The KH-like domain of the GTPase Der from Leptothrix cholodnii poses a problem of mixed chemistry. At this mostly helical site, tyrosines and aliphatic side chains lie among glutamates and arginines, so a binder has to cover greasy surface while accommodating charges of both signs.

The target sequence: RKLPTPQLTRLLLEAVEYQQPKRAGAVRPKLRYAHQGGQNPPIIVIHGNAVEHVTEVYKRYLEARFREHFKLVGTPMRIELRASH

The starting binder, an antibody Fv: VH: EVQLVQSGAEVKKPGASVKVSCKASGYTSTSYYTHWVRQAPGQGLEWIGGILPFLDHTKYRQKFQGRVTMTADTSTSTVYMELSSLRSEDTAVYYCARVRPPTSDKDNGGALAVWGQGTLVTVSS VL: DVQVTQSPSSLSASVGDRVTITCRSSQSVPKFGGKYDLSWYLHKPGKAPQLLIYEASTRASGVPDRFSGSGSGTDFTLTISSLQPEDFATYYCMQRDPNSLTFGQGTKVEIK

Every structure and every effect on binding described here was computed, not measured. Numbering runs sequentially along each chain rather than by an antibody scheme. Binder residues are marked VH or VL, and unmarked residues belong to the target. Each mutant was built on, and compared with, the best design so far.

## VH Y33M, F54Y and P102L

In CDR-H1, VH Y33 lay against Y18 and hydrogen-bonded to Y18 and Q19. In CDR-H2, VH F54 covered R60, Y61 and A64, while in CDR-H3, VH P102 grazed E68 and H69. After all three mutations, the binder was predicted to bind more loosely. The mutant could not be placed reliably on the target, leaving the cause open, and the starting design stayed.

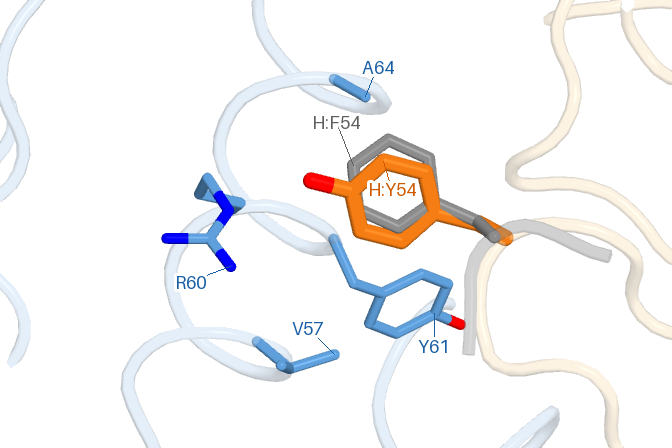
VH F54Y beside V57, R60, Y61 and A64, with the old side chain gray, the new one orange and target residues blue. In every panel, a dashed line is a polar contact in that particular model; the discussion ignores those that don't recur across predictions.

## VH H57T and T103A

VH H57 in CDR-H2 pressed on Q19 and hydrogen-bonded to it, and VH T103 in CDR-H3 brushed H69. Here's what the pair did: it raised predicted affinity, and both mutations were kept. The new threonine only skimmed Q19 and the alanine had no lasting partner, so the contacts don't explain the gain.

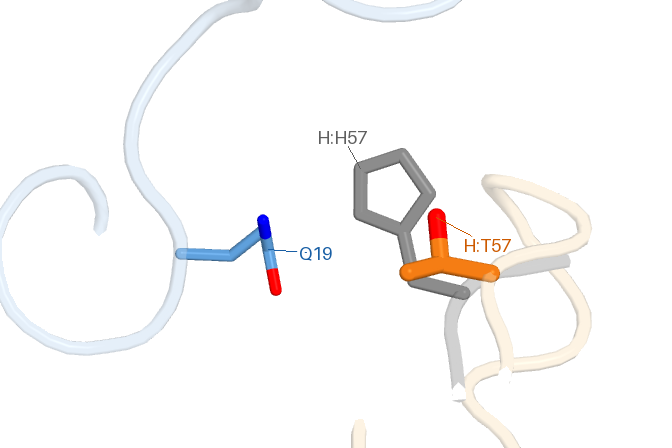
VH H57T beside Q19.

## VH Y33R

VH Y33 rested on Y18, bonding to it through the backbone, and also hydrogen-bonded to Q19. With arginine there, the binder was predicted to bind far less avidly. No dependable pose emerged. A flexible, charged side chain was probably a poor substitute for a ring against Y18.

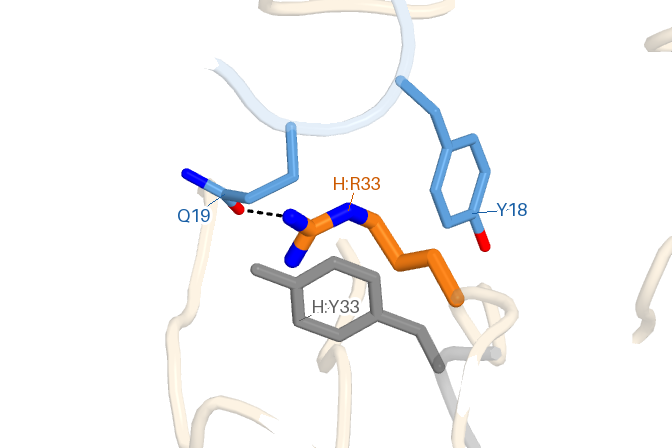
VH Y33R beside Y18 and Q19.

## VH S31I and Y32A

In CDR-H1, VH S31 touched Y61 and R65 and hydrogen-bonded to E68, while VH Y32 lay against Y18 and R65 and hydrogen-bonded to the latter. If both mutations were applied, modelled binding went down sharply. The mutant's placement was uncertain. Losing the tyrosine's bulk may have hurt, though the isoleucine could share the blame.

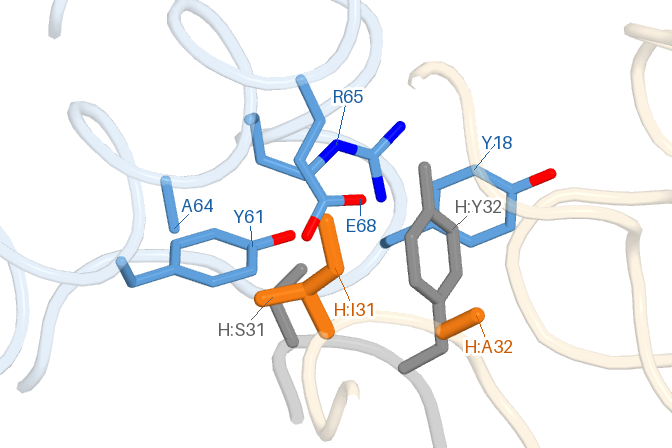
VH S31I and Y32A among Y18, Y61, A64, R65 and E68.

## VH Y27R, S31D and L55V

VH Y27 in CDR-H1 hydrogen-bonded to E68, as did VH S31, and VH L55 in CDR-H2 nestled among Q19, V57, Y58 and Y61. As a result of the three mutations, much predicted affinity was lost. With no trustworthy pose, the reasons are guesses: aspartate might have repelled E68, and valine might have been too short for the leucine's niche.

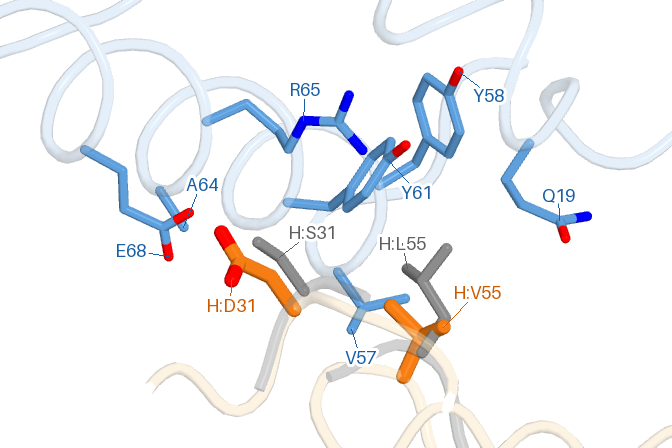
VH S31D and L55V, laid onto the earlier pose, near Q19, V57, Y58, Y61, R65 and E68.

## VH L55M

This time only VH L55 changed, in its niche of Q19, V57, Y58 and Y61. After the swap to methionine, the binder was expected to bind more loosely. Methionine kept the hydrophobic neighbours but lost Q19, suggesting that leucine's branched shape mattered as well as its greasiness.

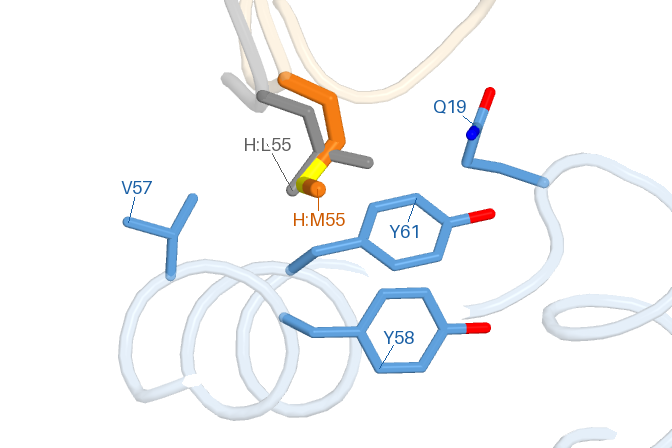
VH L55M among Q19, V57, Y58 and Y61.

## VL F32N

VL F32 in CDR-L1 leaned on E17. Here's what asparagine did to this binder: it lowered computed affinity. The new residue still touched E17, but a small polar amide presumably buried less surface than the ring had.

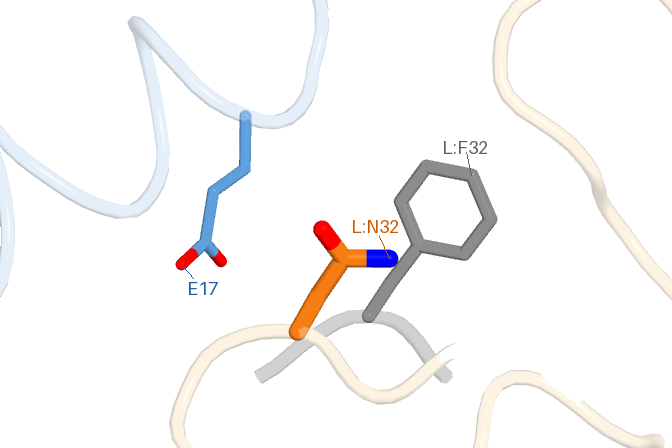
VL F32N beside E17.

## VH D107T

VH D107 in CDR-H3 sat close to E14, another acidic residue. With threonine there, the binder was expected to bind more avidly, and the mutation was carried forward. Threonine made no persistent contact, so the benefit probably came from removing repulsion between like charges.

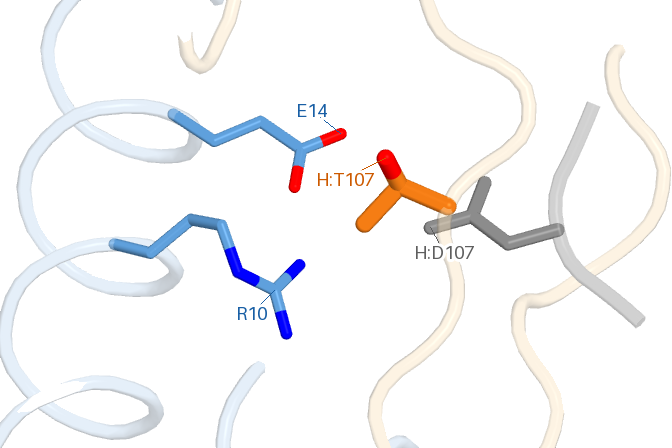
VH D107T near R10 and E14, with the old binder laid onto the new pose.

## VL D37R

VL D37 in CDR-L1 had no regular partner on the target. If it became arginine, predicted binding went up, making this the best design so far. VL R37 formed a salt bridge with E17, as did VL R96 in CDR-L3, and VL F32 reached L13, although a backbone hydrogen bond between VH S31 and R65 disappeared. Reversing the charge likely made this part of VL a better match for the glutamate.

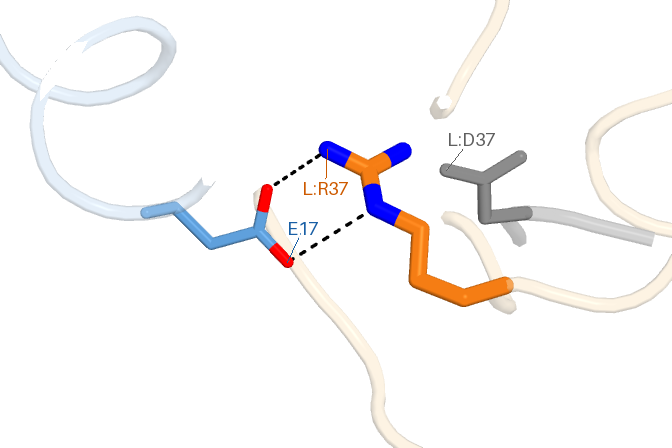
VL D37R beside E17.

## VH S31F, Y32F and S104P

VH S31 touched Y61 and R65, VH Y32 engaged Y18 and R65, and VH S104 in CDR-H3 grazed H69. As a result of these mutations, predicted affinity was neither clearly gained nor lost, and none was kept. VH F31 added A64 and E68, and VH P104 met L11 and R65. However, VH F32 let go of R65, and VH S29 lost its hydrogen bond to E68. New packing may have offset lost polar bonds.

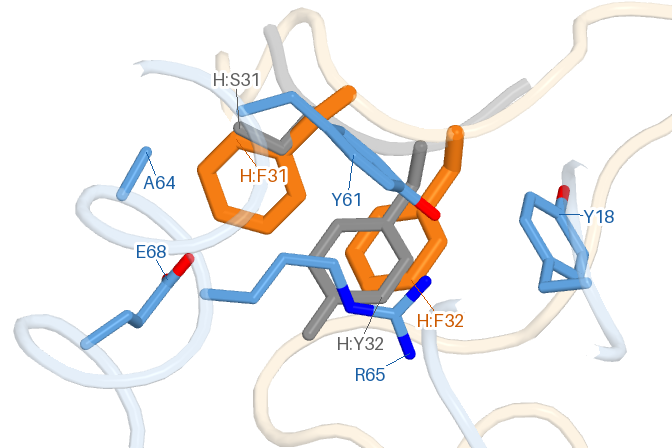
VH S31F and Y32F among Y18, Y61, A64, R65 and E68.

## VH Y33F

VH Y33 held Y18 and hydrogen-bonded to Q19. After this removal of its hydroxyl, the binder was predicted to bind much as before, and tyrosine stayed. Phenylalanine preserved the packing and backbone bond with Y18 and still touched Q19, so the ring seemed to matter more than the hydroxyl.

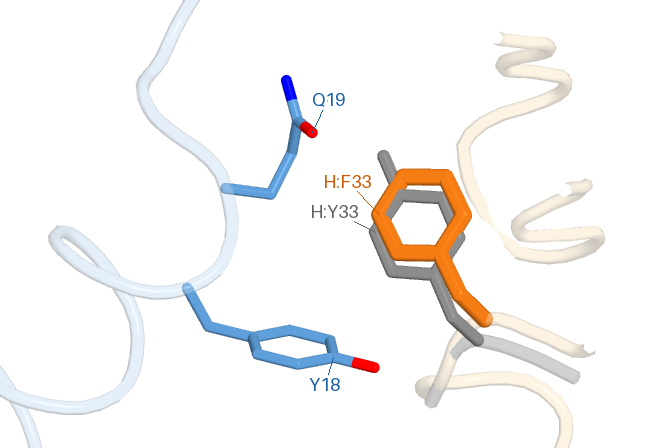
VH Y33F beside Y18 and Q19.

## VH S29D, Y32F and Y33W

In CDR-H1, VH S29 hydrogen-bonded to E68, while the two tyrosines between them engaged Y18, Q19 and R65. Here's what the trio did: it greatly lowered modelled affinity. The binder took a different pose, with VH D29 grazing R28, VH F32 on E17 and Q20, and VH W33 lacking a stable contact. An acid facing E68, an oversized ring, or both may have dislodged it.

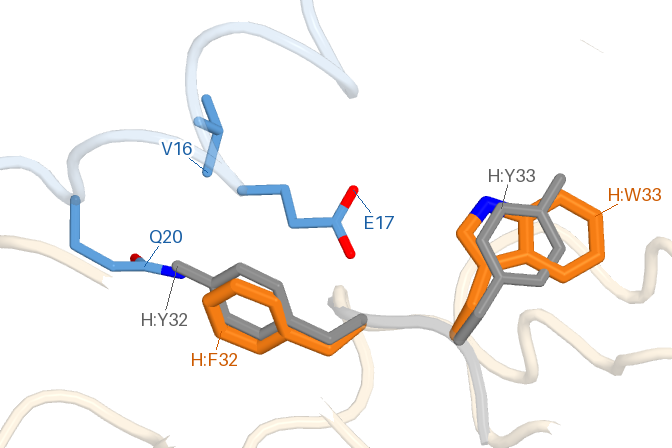
VH Y32F and Y33W near V16, E17 and Q20, with the old binder laid onto the new pose.

## VH Y32D and F54Y

VH Y32 spanned Y18 and R65, and VH F54 covered V57, R60, Y61 and A64. With both mutations, the binder was predicted to bind far less avidly. It shifted position: VH D32 held nothing steadily, while VH Y54 met K30 and R32 and hydrogen-bonded to the backbone of L31. A short acid may have been unable to cover Y18, but neither mutation was tested alone.

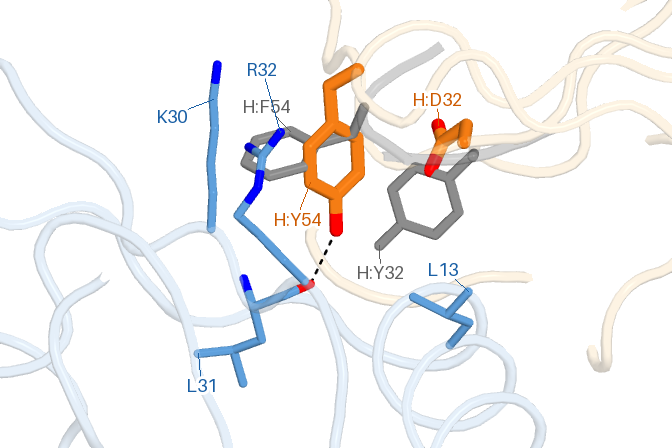
VH F54Y and Y32D near L13, K30, L31 and R32, with the old binder laid onto the new pose.

## VH Y27F

VH Y27 touched E68 and hydrogen-bonded to it. If phenylalanine took its place, computed binding stayed about flat, so tyrosine remained. The new ring made no lasting contact, implying that this link to E68 contributed little.

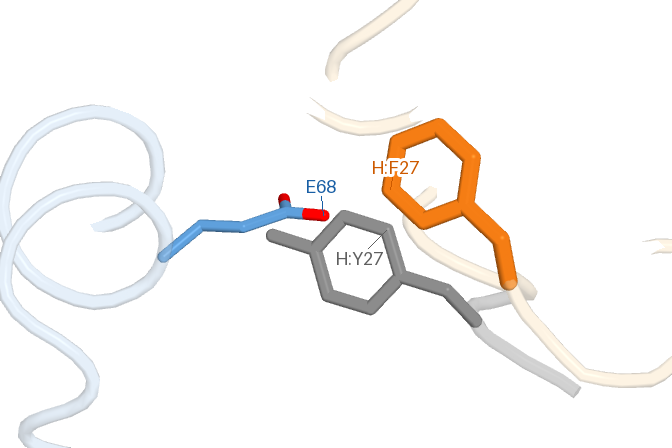
VH Y27F beside E68.

## VH Y32R and A103F

VH Y32 lay against Y18 and R65, and VH A103 by now made a backbone hydrogen bond to K71. As a result of the pair, predicted affinity hardly moved, and neither was adopted. VH R32 kept both neighbours and formed a salt bridge with E68, perhaps balancing repulsion from R65. VH F103 rested on K71, and VH S31 regained a hydrogen bond to E68.

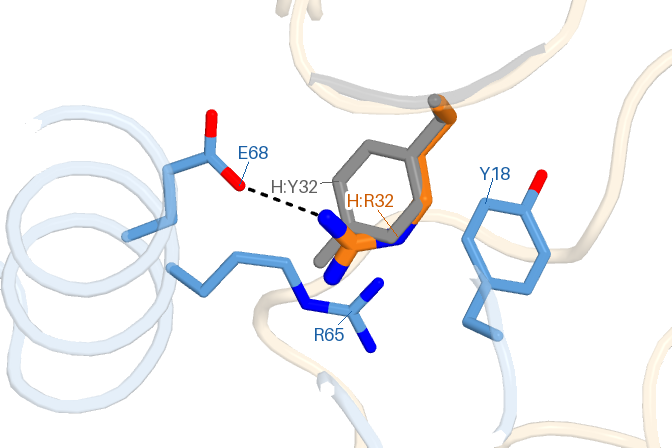
VH Y32R among Y18, R65 and E68.

## VH A103S with VL F32L and R37Y

VH A103 bonded to K71, VL F32 covered L13, E14 and E17, and VL R37 paired with E17. After these mutations, the binder was predicted to bind more loosely. VH S103 made a backbone bond to H69 instead, VL L32 no longer reached E17, and VL Y37 touched E17 without offering a charge. The lost salt bridge was a plausible cause, though not an isolated one.

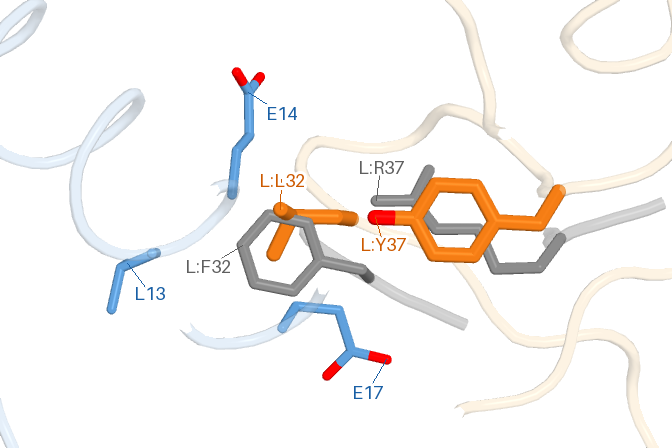
VL F32L and R37Y beside L13, E14 and E17.

## VH V99P

VH V99 in CDR-H3 just brushed Y18. Here's what proline did: it left predicted affinity essentially unchanged, and valine stayed. Proline's contact with Y18 was equally faint. Elsewhere, VH S31 replaced VH Y27 as a hydrogen-bond partner of E68 and VL R96 reached Y18, apparently an even trade.

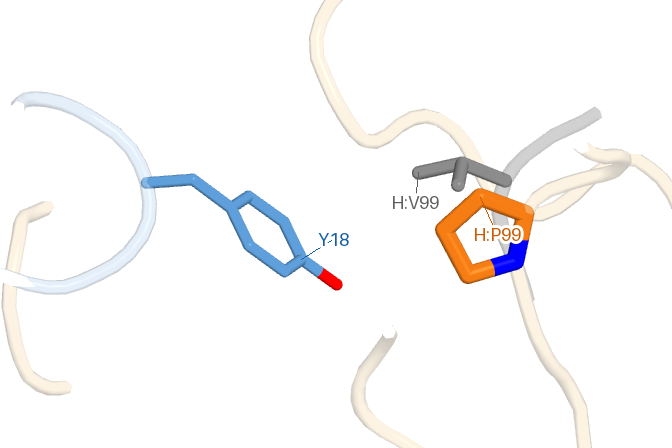
VH V99P beside Y18.

## VH F54I and D105K with VL G33D

VH F54 covered V57, R60, Y61 and A64, VH D105 in CDR-H3 grazed H69, and VL G33 in CDR-L1 had no regular partner. With the three mutations, the binder was expected to bind more avidly, and all were kept. VL D33 formed a salt bridge with R10, VH I54 retained only Y61, VH K105 held nothing steadily, and VH S31 hydrogen-bonded to E68. The new charge pair may have outweighed the lost packing, but no single mutation can take the credit.

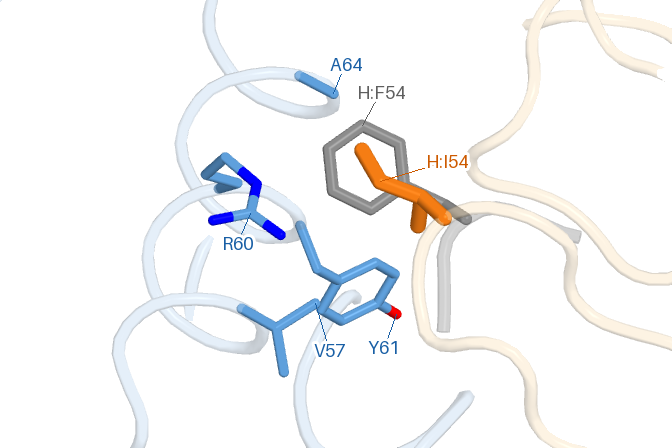
VH F54I beside V57, R60, Y61 and A64.

## The resulting design and what the target wants

That last mutant was the best overall, with a confidently modelled interface and far stronger predicted binding than the start. It carried VH F54I, H57T, T103A, D105K and D107T, plus VL G33D and D37R.

Its sequence: VH: EVQLVQSGAEVKKPGASVKVSCKASGYTSTSYYTHWVRQAPGQGLEWIGGILPILDTTKYRQKFQGRVTMTADTSTSTVYMELSSLRSEDTAVYYCARVRPPASKKTNGGALAVWGQGTLVTVSS VL: DVQVTQSPSSLSASVGDRVTITCRSSQSVPKFDGKYRLSWYLHKPGKAPQLLIYEASTRASGVPDRFSGSGSGTDFTLTISSLQPEDFATYYCMQRDPNSLTFGQGTKVEIK

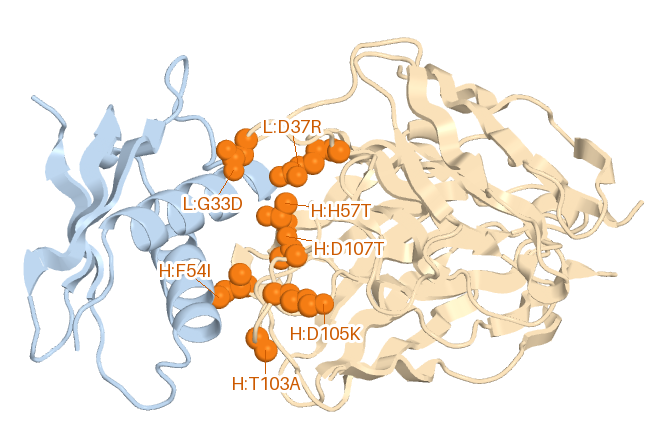
The final complex, with the target pale blue, the binder pale orange and side chains that differ from the start as orange spheres.

Over the target's tyrosines, the predictions favored close-fitting side chains: tyrosine or phenylalanine at VH 33 against Y18, and leucine at VH 55 among Q19, V57, Y58 and Y61. VH 32 seemed to need enough bulk to cover Y18, since phenylalanine and arginine each passed in one combination, whereas mutants with alanine or aspartate fared badly. VH 54 accommodated phenylalanine or isoleucine against Y61, and serines at VH 29 and 31 supplied hydrogen bonds to E68.

Around that core, the predictions favored complementary charge: arginine at VL 37 for E17, a neutral residue at VH 107 near E14 and, less certainly, aspartate at VL 33 for R10. They also preferred phenylalanine at VL 32, lying across L13, E14 and E17.

They argued against arginine at VH 33, methionine at VH 55, asparagine at VL 32 and acids near E14 or E17. On the weaker evidence of combined mutations, they also disfavored acids facing E68, methionine or tryptophan at VH 33, and tyrosine at VH 54.